# Mutating a minibinder against ribosomal protein uS5

The target is small ribosomal subunit protein uS5 from Bacteria candidate phyla, possibly a single domain of it: MIGKDKKRGFKGAPKREQPEFEQNIVEISRVTRVMAGGKRLSFRACVVIGDRKGRVGLGVAKAKDVPMAVQKAVKQAEKSLIKVGLREGTITHEVKAKFGSARILLKPAPVGTGIISGGAVRIVLELAGIENIVSKIFGTNNKINNIKATLQALSSLKKSRFSKKDLKKEEKPVAKEKKEEK

The starting minibinder has 63 residues: HHMSSAERMKELYPFLRHNKKAMRQLLRLMKKMLKEMKRDGDDPEDVRELEKFYEDFKRMFNQ

Every structure and binding outcome here is a prediction, untested by experiment.

1. What happens when the binder's second helix takes L29F and M33L? Predicted binding is greatly improved, and this design becomes the template for the next step. Where L29 touched target I25 and I28, F29 also covers V26 and E27, plausibly because a broad ring lies well along a strand. L33 keeps target I28, S29 and F43 but leaves R30. Meanwhile binder Y13 engages target D65, P67 and M68 as binder R8 loses its salt bridge to D65. Neither mutation can claim the gain alone.

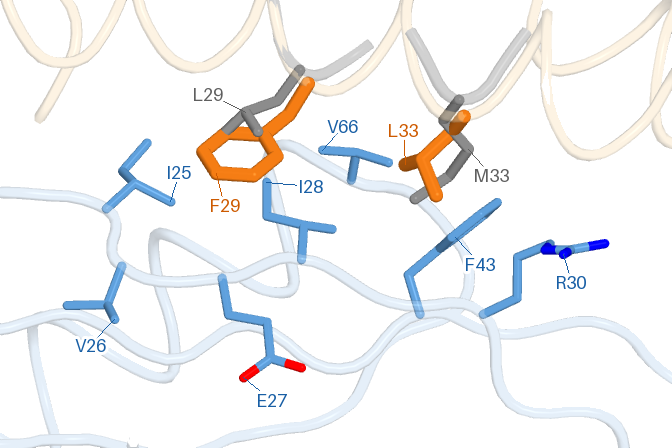
L29F and M33L, with old side chains gray, new ones orange, and target residues including I25, I28 and F43 blue. The close-ups each come from a single predicted structure, whose polar contacts are dashed; the text counts only contacts that most of the models share.

2. Suppose we make Y13Q in helix 1 and F29L, M30F and E36W in helix 2? The variant scores far below the template. It cannot be placed reliably on the target, so its contacts are unknown. Removing the rings of binder Y13 and F29 may cost packing, and enlarging M30 may crowd target V66.

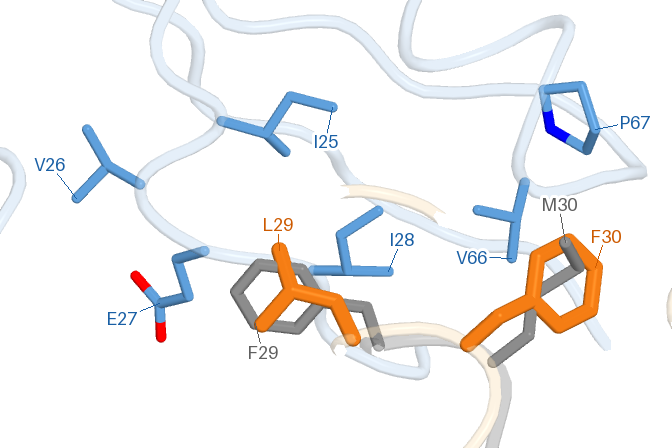
F29L and M30F beside target I25, I28, V66 and P67.

3. Does N19S, in the loop after helix 1, make a difference alongside E51R in helix 3? Predicted binding is essentially unchanged, and the template stays. The shorter serine only grazes target Q23, where asparagine rested, and position 51 has no lasting contact either way. Binder Y13 loses its hydrogen bond to target D65, suggesting that this bond is dispensable.

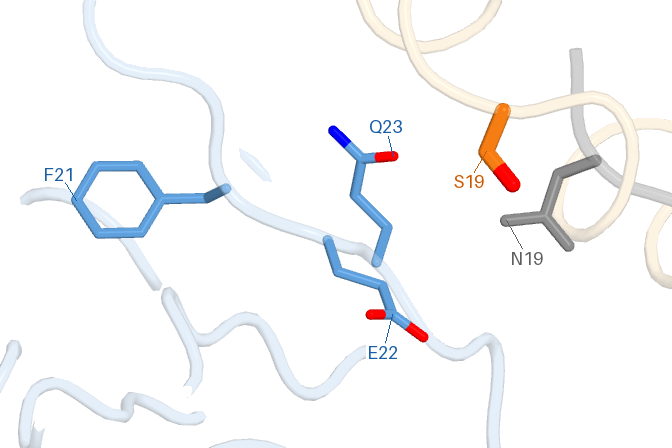
N19S near target F21, E22 and Q23.

4. What about N19F in that loop, with D46L in helix 3? This pair comes out behind in the prediction. F19 leaves target Q23 and finds no steady partner, while L46 touches target L41 as the aspartate did. The binder shifts, and its Y13 loses target D65, P67 and M68. The loop may accommodate a ring poorly, though D46L could also contribute.

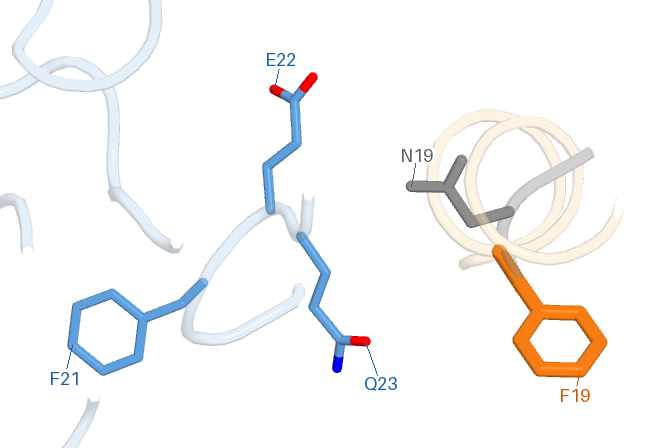
N19F with target F21, E22 and Q23.

5. How do H18K in the loop and A22H in helix 2 fare? Predicted binding is sharply reduced. K18 gives up a faint contact with target E20, while H22 hydrogen bonds to target Q23 and rests against Q23 and I25, which alanine scarcely reached. Helix 1, however, trades its Y13 contacts for others through R8 and L12. The contacts do not readily explain so large a drop.

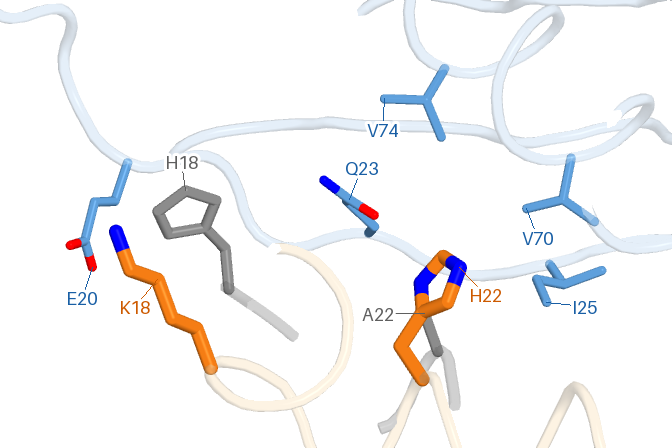
H18K and A22H among target E20, Q23 and I25.

6. Where does Y13Q lead when paired with F29E? It lands far behind in the prediction. Q13 holds none of the tyrosine's contacts. E29 hydrogen bonds to the backbone of target I28 and still touches E27 and I28, but abandons I25 and V26. An acid beside the target's acidic E27 is probably a poor exchange for aromatic packing.

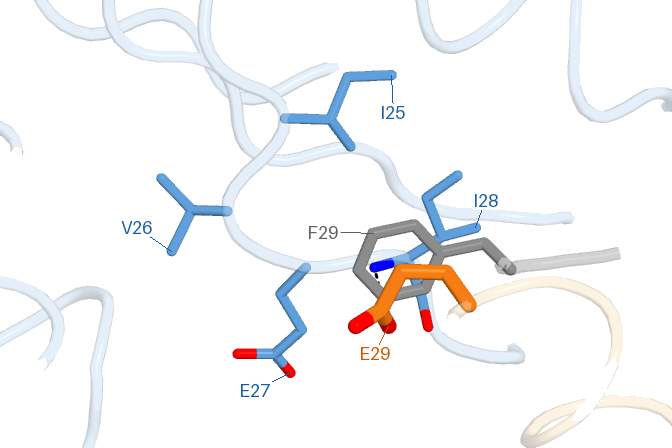
F29E against target I25 through I28.

7. And if F29Y and L33V accompany the loop mutations H18N and N19S? The design scores below the template. Y29 retains the ring's contacts and adds a hydrogen bond to the backbone of target V26. N18 reaches target P19, while S19 skims Q23. V33 keeps target F43 but swaps I28 and S29 for R30, so the shorter valine is a reasonable suspect, though unproven.

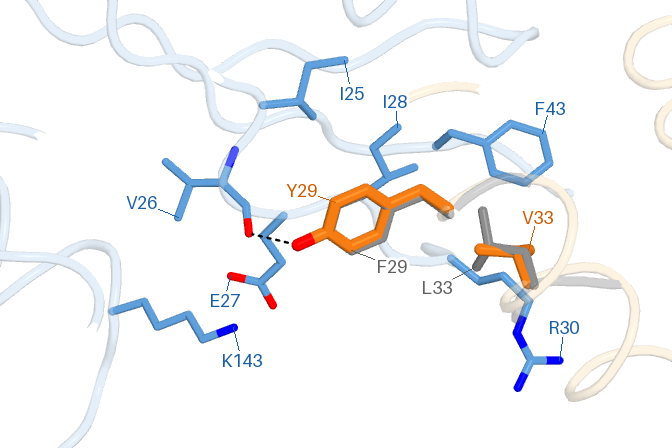
F29Y and L33V near target V26, I28, R30 and F43, with the old binder laid onto the new pose.

8. What follows from L12R in helix 1 with L26K, F29I and E36G in helix 2? Predicted binding is greatly reduced, and no dependable binding arrangement emerges. In the template, L26 and F29 both cover target I25, whereas L12 and E36 only brush the target. Bringing a charge to that nonpolar patch while removing the ring may be the main cost.

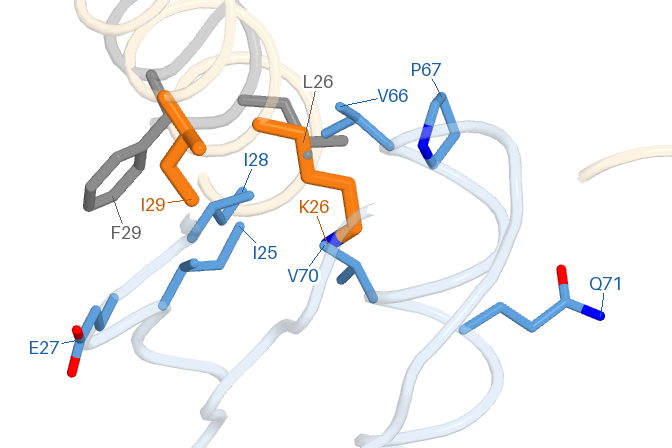
L26K and F29I near target I25, I28 and V70, with the variant laid onto the earlier design's pose.

9. How does the binder respond to S5A and P14N in helix 1, N19S in the loop and E49K in helix 3? It comes out ahead in the prediction and becomes the template. A5, N14 and K49 have no steady target partners, and S19 only brushes target E22 and Q23. Yet binder Y13 disengages, R8 gains a salt bridge to target D65 and contact with M68, and L12 meets target P67. Replacing proline and adding alanine may favor the helix; N19S brought no gain in step 3.

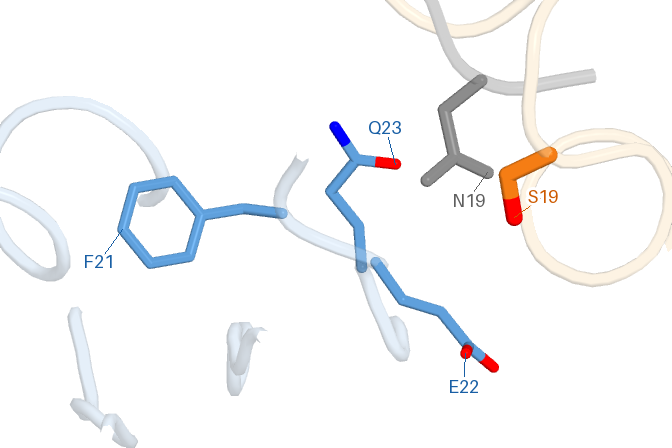
N19S alongside target F21, E22 and Q23.

10. What do F15L in helix 1 and M60L in helix 3 bring? The pair scores above the template, and both mutations are carried forward. L15 keeps phenylalanine's contact with target V74, adds Q71, and forms a hydrogen bond from its own backbone to target Q23. The smaller side chain may let the helix settle closer. Position 60 stays off the interface, making F15L the likelier cause, although it is not tested alone.

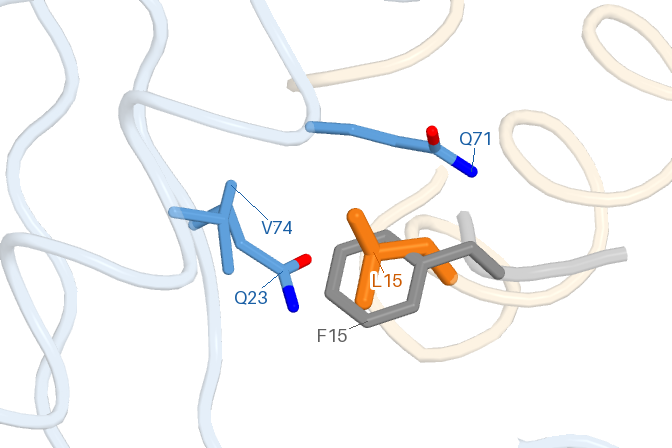
F15L between target Q23, Q71 and V74.

11. What would you expect from R8Q and L16F, both in helix 1? They come out far behind in the prediction, without a trustworthy placement on the target. Neutral glutamine cannot reproduce R8's salt bridge to target D65, and a ring may fit poorly where L16 met target Q23. Both explanations remain conjecture.

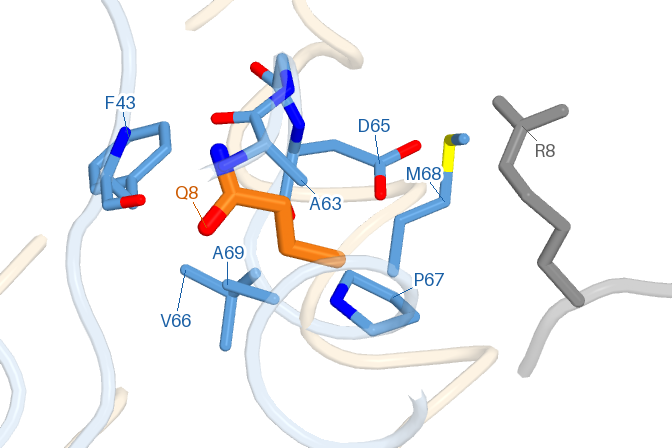
R8Q near target D65 and M68, with the variant laid onto the earlier design's pose.

12. And L16F with L50T in helix 3 instead? Predicted binding is reduced. F16 extends beyond target Q23 to I25 and V70, but binder L15 and S19 lose their hydrogen bonds to Q23, and A22 loses contact with it too. T50 leaves target V66 and hardly reaches F43. The extra packing apparently fails to repay these losses.

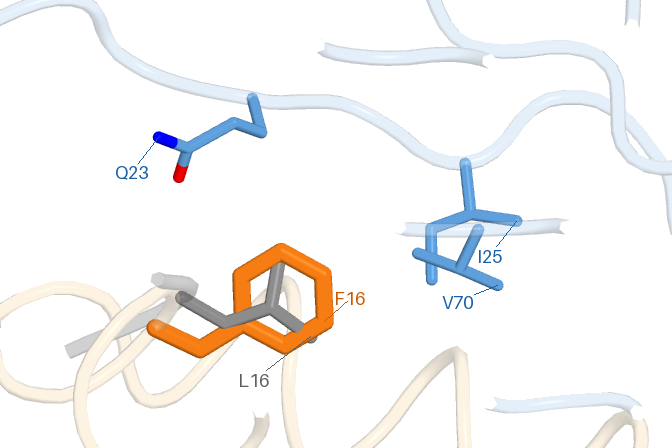
L16F facing target Q23, I25 and V70.

13. Do H18N in the loop and F53H in helix 3 move the result? The variant scores about level with the template, which is retained. N18 grazes target E20 and F21, where histidine had no stable contact. H53 keeps target P67 and adds D65, suggesting that either ring can serve against this proline.

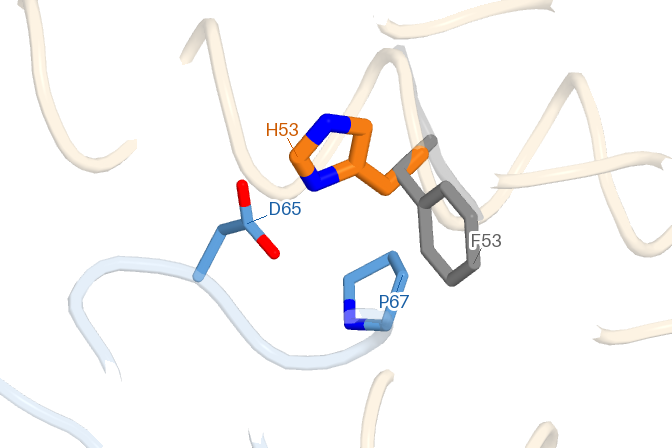
F53H next to target D65 and P67.

14. What if helix 2 takes D40N and helix 3 takes L50R? Predicted binding falls steeply. N40 still touches target R30 but cannot form the salt bridge. R50 leaves target V66 for F43 and a hydrogen bond to the backbone of K64. Binder E36 and M37 also lose target R30, and binder D46 loses target L41. Less negative charge and an added arginine plausibly unsettle the grip around R30.

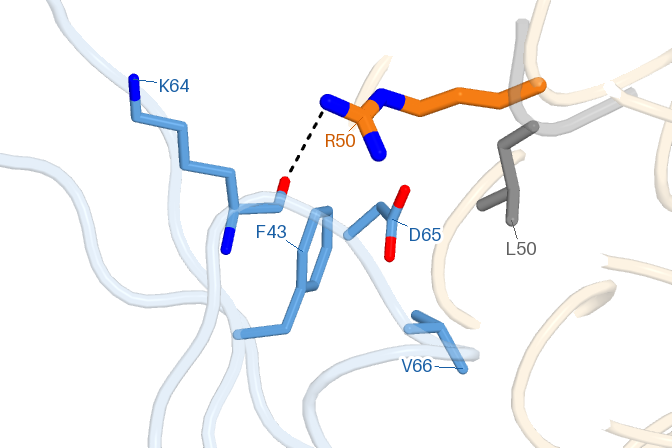
L50R among target F43, K64, D65 and V66.

15. How does R8F combine with L33V? The result scores far below the template. F8 touches target M68 and Q71 but forfeits the salt bridge to D65. V33 keeps only target F43, again losing I28 and S29, and binder M37 slips off target R30. As in step 7, valine seems too short, though the lost charge may matter as much.

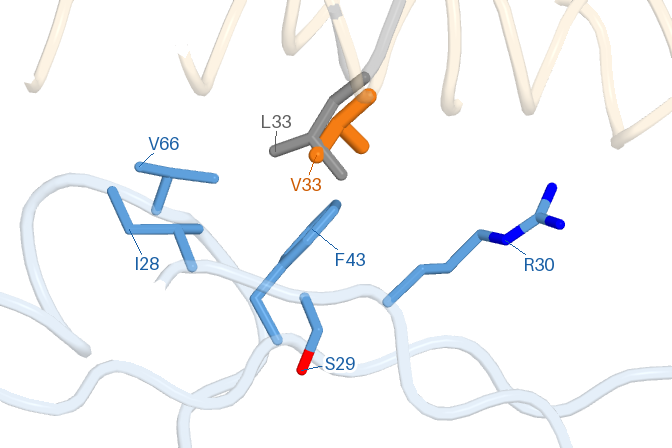
L33V beside target I28, S29, R30 and F43.

16. What comes of L12F and L26F, in helices 1 and 2? The design falls behind in the prediction. F12 keeps target P67 and V70 and adds Q71, but F26 moves from target I25 to V66, and binder L16 loses target Q23. The added bulk may lift the binder away from the strand.

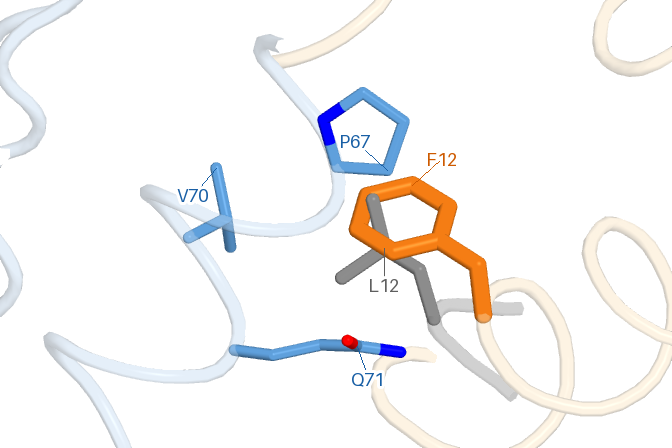
L12F against target P67, V70 and Q71.

17. Where do S19E in the loop and A22L in helix 2 leave us? Predicted binding is much reduced. L22 spreads from target Q23 onto N24 and I25, but E19 loses serine's hydrogen bond to the Q23 backbone. Binder L15 also loses its bond to target Q23 and its packing on Q71 and V74. As in step 5, a larger residue at 22 gains local contacts while perhaps displacing helix 1.

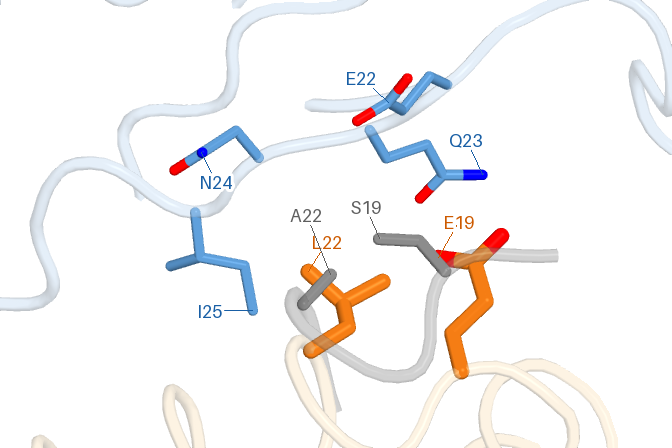
S19E and A22L along target E22 through I25.

The best design overall is the template from step 10. It carries S5A, P14N, F15L, N19S, L29F, M33L, E49K and M60L, scores far above the start and has a confidently predicted interface: HHMSAAERMKELYNLLRHSKKAMRQLLRFMKKLLKEMKRDGDDPEDVRKLEKFYEDFKRLFNQ

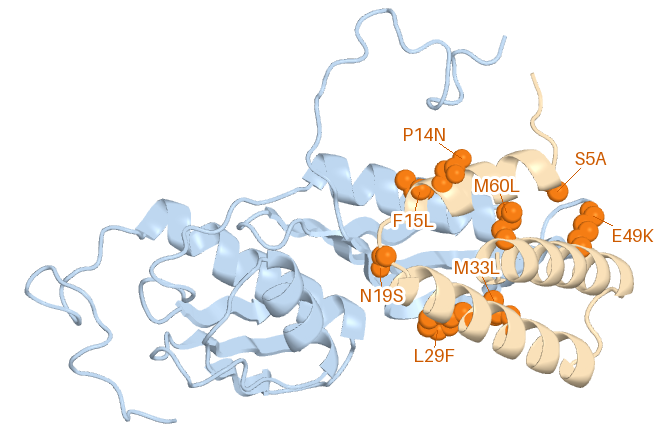
The final complex, with the target pale blue, the binder pale orange and side chains that differ from the start as orange spheres.

So what does this target want? The predictions favor a nonpolar center on binder helix 2: phenylalanine at 29 along target I25 to I28, leucine at 33 reaching target I28 and F43, and leucine at 26 on target I25. Binder L12, L15, M30 and L50 cover the target helix from V66 to V74, helped by a ring at 53. Complementary charges flank this center, with binder R8 facing target D65, and binder E36, D40 and D42 around target R30. Near target Q23, the predictions favor compact residues at 19 and 22, with hydrogen bonds from S19 and the L15 backbone.

They disfavor charges at binder positions 26, 29 and 50, extra bulk at 12, 16, 19, 22 and 26, valine at 33, and loss of charge at 8 or 40. Because the mutations come in groups, each of these single-position lessons remains an inference.